# Changes to a minibinder against a MarR family EPS-associated transcriptional regulator

The target was a bacterial MarR family EPS-associated transcriptional regulator.

Target sequence: MSDSPAEIFHDPAPDPAHYALLKLIEANPDISQRELARQMGVSLGKANYCLKALMEKGFVKLENFRNSSNKLAYAYLLTPAGLEEKARVTLAFLRRKEREYETIKDEISRLRVEVQSLDAAREGDDLNAPCR

Starting binder: PSYSERLERVVEGFEAGRARGEELRREAREAAEAGESPAERARREEEIERYEDRLFRSVLRDLRRFQRELAA

Structure prediction before any mutation:
């Protein structure tokens, strides 16, 4: 950690659909696929596809239980790996925003120096220009 | 206006937009503490993220445009 310069390891942008799905499952583990699709703003098939992808990666699991009506029910749960992935993705988005801000600050700093020089040059040109 | 004055107007817009974004996130924390539902919290967070993305892209575009004008 401290042996690296302040240059932060750069991760690719995470899949927004997968991130949204992780957030929704963490917030409401009893959420249905239909409700997931509705809240994600996607088709039921798309939500199912994303959900299967996360289960294949080991971030989400399906757990069966008997509800109070003694009916078989299902919950989607974040595995420990899924919780770690959500945290990692959250940090990656925050780091990306920080880098974007630093990029803007650096551009502003460079432009400030340049515009001062250009403004001074315009003043010099006015002084050297013939009176007309 | 001078080049410096034009640049500072872009900077002022960026800082105001950032302050608004920080205010939205503060409001989101307050709503969550007041018991806002998980669905509404997720919706609010997505709206704030979209706002922040638009702000950063707009300001960067304006700075790049200004930079090209200086090079011309």
């Amino acid at each position: 950690m401290s042996d690296s310069p302040a240059e932060i390891f750069h991760d690719p942008a995470p899949d927004p659909a997968h991130y949204a799905l992780l957030k929704l499952i963490e917030a409401n583990p009893d959420i249905s696929q239909r409700e997931l699709a509705r809240q994600m703003g996607v088709s039921l098939g798309k939500a199912n596809y994303c959900l299967k992808a996360l289960m294949e990666k080991g971030f989400v699991k399906l757990e069966n239980f008997r509800n109070s009506s003694n009916k078989l029910a299902y919950a989607y749960l974040l595995t420990p790996a899924g919780l770690e992935e959500k945290a990692r993705v959250t940090l990656a988005f925050l780091r990306r925003k920080e880098r974007e801000y630093e990029t803007i600050k650096d551009e502003i700093s460079r432009l400030r120096v340049e515009v001062q020089s250009l403004d001074a040059a315009r003043e010099g040109d006015d002084l050297n220009a013939p009176c007309r | 206006p001078s080049y410096s004055e034009r640049l500072e107007r872009v900077v002022e817009g960026f800082e105001a937009g950032r302050a608004r974004g920080e205010e939205l996130r503060r409001e989101a924390r307050e709503a969550a503490e007041a018991g806002e539902s998980p669905a509404e919290r997720a919706r609010r967070e997505e709206e704030i993220e979209r706002y922040e993305d638009r702000l950063f892209r707009s300001v960067l575009r304006d700075l790049r445009r200004f930079q090209r004008e200086l090079a011309a």

All structures and binding outcomes here are computational predictions, not assay measurements.

## S to A at position 4

We evaluated S to A at position 4, and this mutant was predicted to bind about as strongly as the starting design. S4, early in the binder's first helix, had hydrogen-bonded to target D119 through both side chain and backbone. Alanine kept only the backbone bond, suggesting that the hydroxyl added little. The starting design remained the running best.

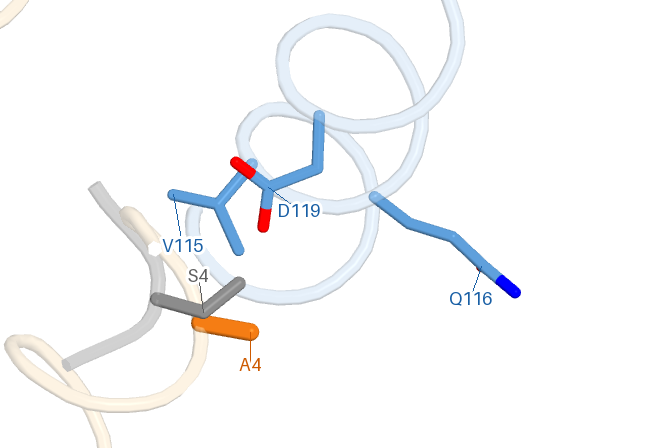
S to A at position 4 near target V115, Q116 and D119, with the old side chain gray, the new one orange and target residues blue. The close-ups each come from a single predicted structure, whose polar contacts are dashed; the text counts only contacts that most of the models share.

## L to A at position 7

The model output for L to A at position 7 was impaired binding. In the first helix, L7 had rested against target L111 and R112, whereas alanine touched L111 and V115. Other contacts shifted, and binder R18 lost its hydrogen bond to target Y101. A methyl group probably filled this greasy patch less well, and leucine stayed.

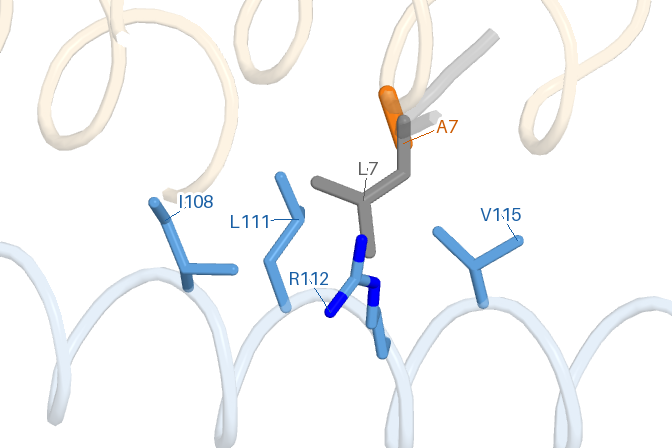
L to A at position 7, with target I108, L111, R112 and V115.

## D to E at position 53

When we introduced D to E at position 53, predicted binding held about steady. D53, in the second helix, had formed a salt bridge with target R96 while sitting near the like-charged E100. The longer glutamate made no lasting contact, so an attraction and a repulsion may have disappeared together. The change was not kept.

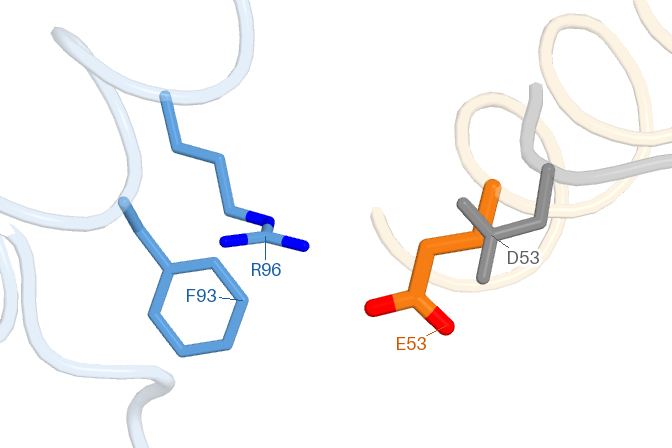
D to E at position 53, with target F93 and R96.

## Y to K at position 3

Against the running best, the mutant with Y to K at position 3 lost on predicted affinity. At the start of the first helix, Y3 had lain against target V115, L118, D119 and R122, with a backbone hydrogen bond to D119. Lysine retained only V115, and neighbouring binder S4 also lost its bonds to D119. A positive charge near target R122 may have unsettled this end of the helix. Tyrosine stayed.

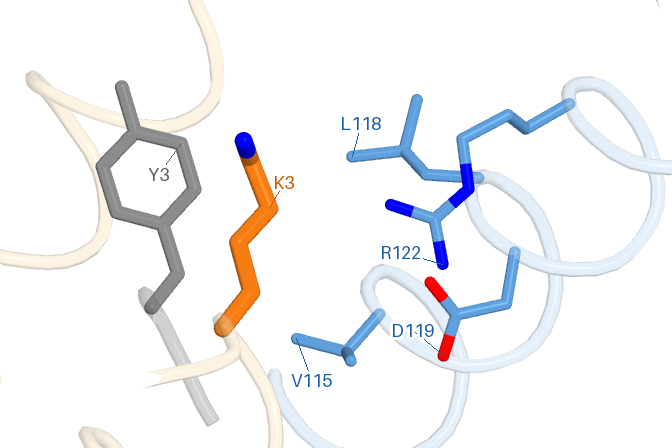
Y to K at position 3, with target V115, L118, D119 and R122.

## P to R at position 38

We evaluated P to R at position 38, and this mutant was predicted to bind more strongly than the running best. Both side chains touched target A27 from the start of the second helix. The gains came further along, where binder A39 met target N28, R43 met target Q39, and E46 met target A20. Replacing the rigid proline may have let the helix settle closer to the target. This became the running best.

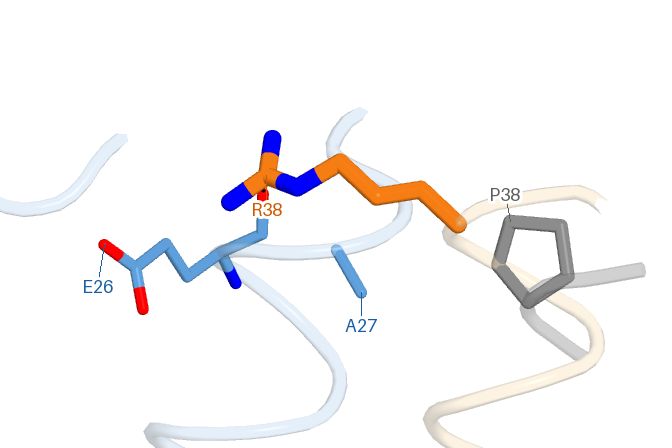
P to R at position 38, with target E26 and A27.

## V to T at position 11

The model output for V to T at position 11 was severely impaired binding. This first-helix residue touched target I108 both before and after, although distant contacts disappeared, including a salt bridge from binder R64 to target E107. Threonine is about the size of valine but swaps a methyl for a hydroxyl, which was probably costly to bury against isoleucine. Valine stayed.

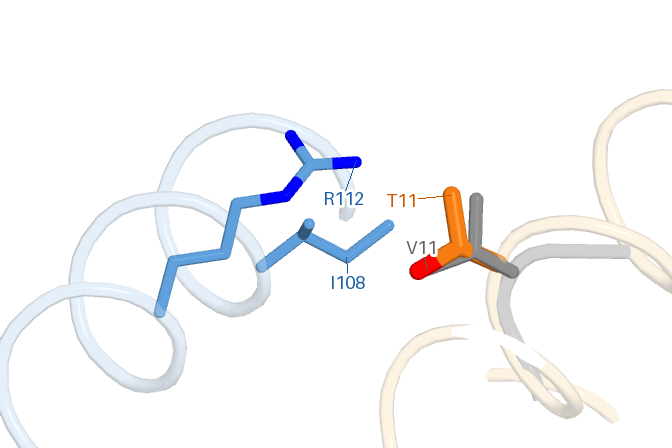
V to T at position 11, with target I108 and R112.

## Q to Y at position 67

When we introduced Q to Y at position 67, we saw much looser predicted binding. Q67, late in the second helix, had leaned on target L111. Tyrosine kept that contact and added a hydrogen bond to target E107, but binder R64 lost its salt bridge to the same glutamate, and binder R50 left target G41. The bulky ring may have displaced a more useful interaction, and the change was dropped.

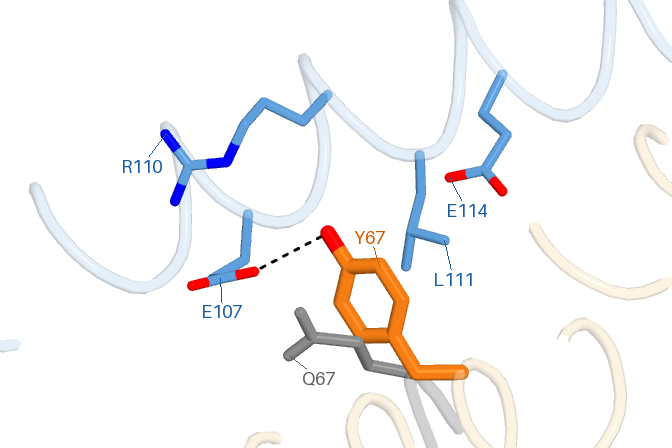
Q to Y at position 67, with target E107, R110, L111 and E114.

## F to L at position 66

Against the running best, the mutant with F to L at position 66 lost heavily on predicted affinity. From the second helix, F66 had covered target L111 and V115, while leucine made no consistent contact. Binder Y3 also lost its hold on target D119 and R122. Being hydrophobic was apparently not enough here, and the ring's reach may have supported the neighbouring helix too. Phenylalanine stayed.

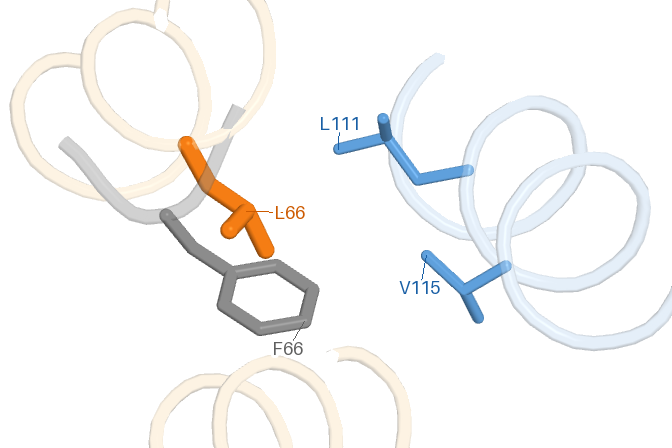
F to L at position 66, with target L111 and V115.

## R to E at position 50

We evaluated R to E at position 50, and this mutant was predicted to bind more weakly than the running best. Midway along the second helix, R50 had hydrogen-bonded to the backbone of target Q39 and lain against M40 and G41. Glutamate held none of these, and binder A39, E46 and R64 also lost contacts. Arginine can donate hydrogen bonds to backbone carbonyls and glutamate cannot, which likely mattered. Arginine stayed.

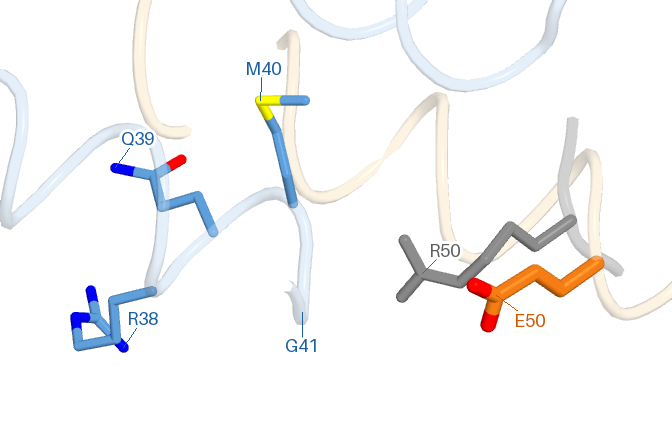
R to E at position 50, with target R38, Q39, M40 and G41.

## E to P at position 49

The model output for E to P at position 49 was impaired binding. E49, in the second helix, had formed a salt bridge with target K23, whereas proline only grazed target K97. Binder D53 gained a salt bridge to K97, but binder A39 and R43 lost their contacts with target N28 and Q39. Removing the carboxylate plausibly loosened this region, and the change was dropped.

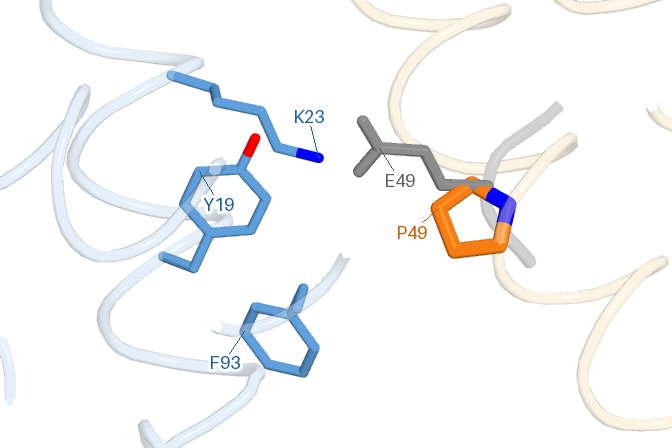
E to P at position 49, with target Y19, K23 and F93.

## E to Q at position 49

When we introduced E to Q at position 49, predicted binding became far looser. Glutamine gave up the salt bridge to target K23 and only brushed Y19 and K97, while binder A39, E46 and R50 lost contacts. Since glutamine suits a helix and has nearly glutamate's shape, the missing charge was the likeliest cause. The contacts did not explain why it fared worse than proline. Glutamate stayed.

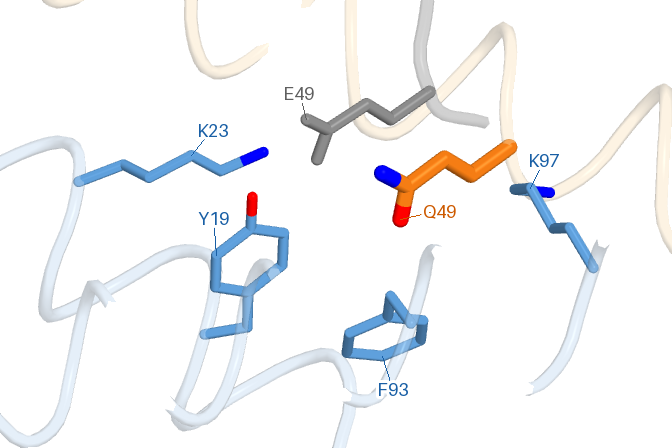
E to Q at position 49, with target Y19, K23, F93 and K97.

## V to A at position 59

Against the running best, the mutant with V to A at position 59 won on predicted affinity. Both side chains made only glancing contact with target I104 from the second helix, and the new contact was elsewhere, between binder L7 and target V115. The contacts explained little, though alanine favors helices more than valine does and may have helped the binder settle. This became the running best, with arginine still at position 38.

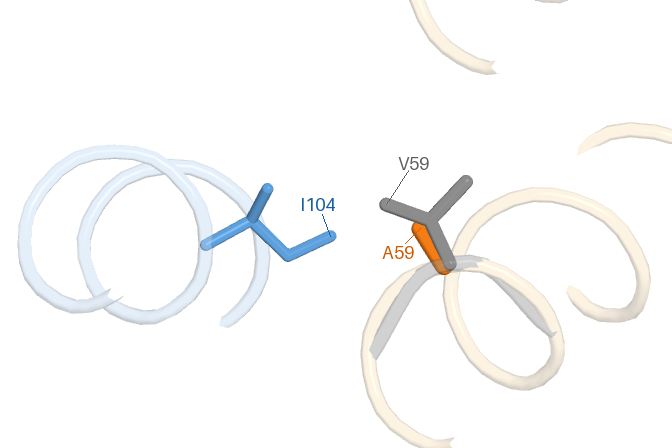
V to A at position 59, with target I104.

## E to L at position 46

We evaluated E to L at position 46, and this mutant was predicted to bind more strongly than the running best. In the second helix, E46 had touched target A20 and L24 and formed a salt bridge with K23. Leucine nestled among target Y19, A20, K23 and L24, a largely nonpolar surface that probably suited it better.

Binder E45 added contact with K23, while binder E49 traded its K23 salt bridge for a hydrogen bond and close contact with Y19. That particular bridge was therefore dispensable in this setting. The mutant became the running best, carrying the changes at positions 38 and 59.

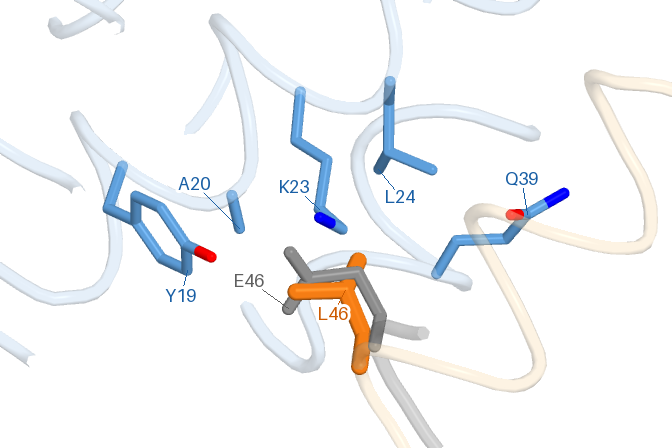
E to L at position 46, with target Y19, A20, K23, L24 and Q39.

## L to W at position 70

The model output for L to W at position 70 was impaired binding. Near the end of the second helix, L70 had touched target E114 and L118. Tryptophan spread across L111, V115 and L118 and hydrogen-bonded to E114, but binder F66 lost contact with L111. The large ring may have intruded on a patch that phenylalanine already served well. Leucine stayed.

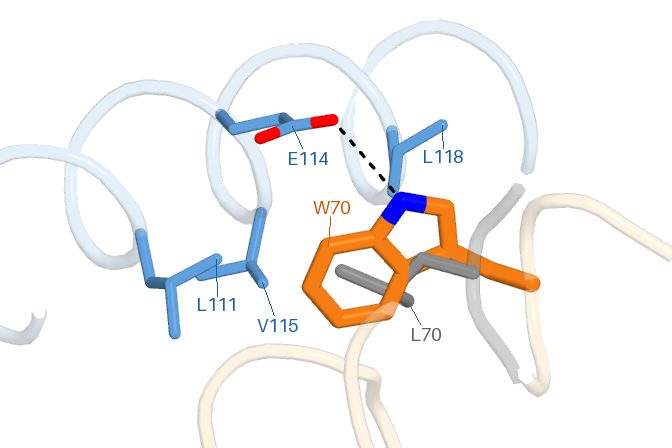
L to W at position 70, with target L111, E114, V115 and L118.

## Y to E at position 3

When we introduced Y to E at position 3, predicted binding stayed about level. Like lysine earlier, glutamate kept target V115 but gave up L118 and D119, so the ring itself seemed dispensable. This time binder S4 kept its bonds to D119. A negative charge may be better tolerated at the start of a helix and near target R122, although the two mutants came from different backgrounds. The change was not kept.

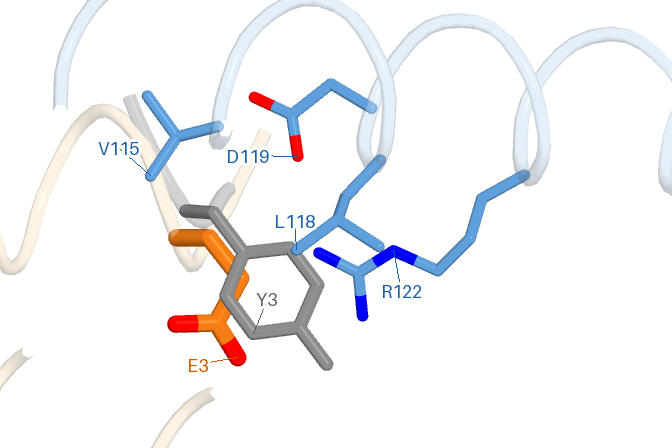
Y to E at position 3, with target V115, L118, D119 and R122.

## S to R at position 2

Against the running best, the mutant with S to R at position 2 roughly tied on predicted affinity. S2, in the loop before the first helix, had only skimmed target D119. Arginine lay against it and formed salt bridges with target D119 and E123. Such pairs at a flexible terminus may barely repay the cost of shedding water and fixing a long side chain. Serine stayed.

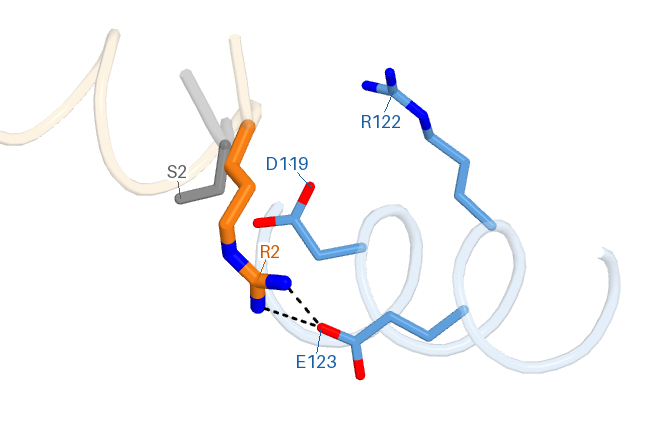
S to R at position 2, with target D119, R122 and E123.

## E to V at position 49

We evaluated E to V at position 49, and this mutant was predicted to bind far more weakly than the running best. E49 had been resting on target Y19 and hydrogen-bonding to it, which valine's side chain cannot do. The mutant could not be placed reliably on the target, so its contacts were unknown. As with proline and glutamine, loss of the carboxylate was a plausible cause. Glutamate stayed.

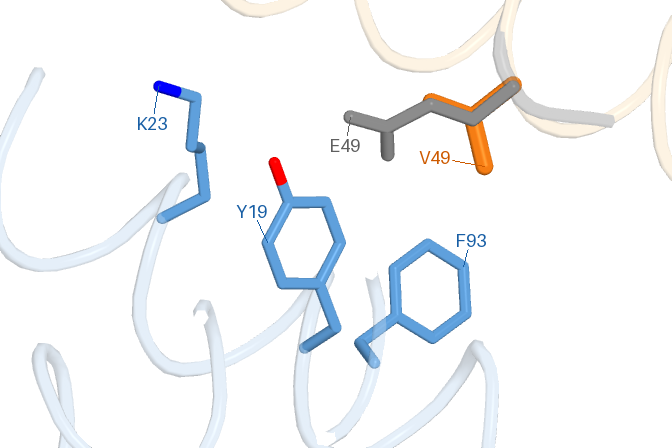
E to V at position 49, with target Y19, K23 and F93.

## The final design

The best design overall combined P to R at position 38, V to A at position 59 and E to L at position 46. It was predicted to bind far better than the starting design, with a confidently modelled interface.

Final binder: PSYSERLERVVEGFEAGRARGEELRREAREAAEAGESRAERARRELEIERYEDRLFRSALRDLRRFQRELAA

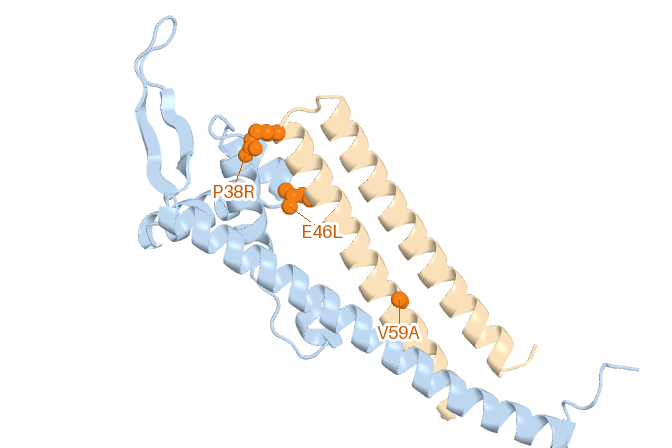
The whole final complex, with the target pale blue, the binder pale orange and the side chains that differ from the start as orange spheres.

## What this target wants from a binder

The predictions favored well-fitted hydrophobic side chains along the target helix bearing I108, L111 and V115: leucine at binder position 7, valine at 11 and phenylalanine at 66. Shrinking 7 or 66, making 11 polar, or putting bulky rings at 67 or 70 weakened predicted binding. Binder F14 and F56 covered target Y101 and I104, and binder L63 covered I108 and L111, but these were never varied.

Around target Y19 to L24, the predictions favored leucine at binder position 46 and glutamate at 49, where every replacement fared worse. Next door, arginine was preferred to glutamate at 50, reaching the backbone of target Q39 and M40. Arginine over proline at 38 and alanine over valine at 59 also helped, probably indirectly.

Binder positions 2, 4 and 53 tolerated the changes tried, and position 3 accepted glutamate but not lysine. Extra hydrogen bonds or salt bridges did not by themselves improve predicted binding, and the predictions argued against adding them where they displaced existing contacts.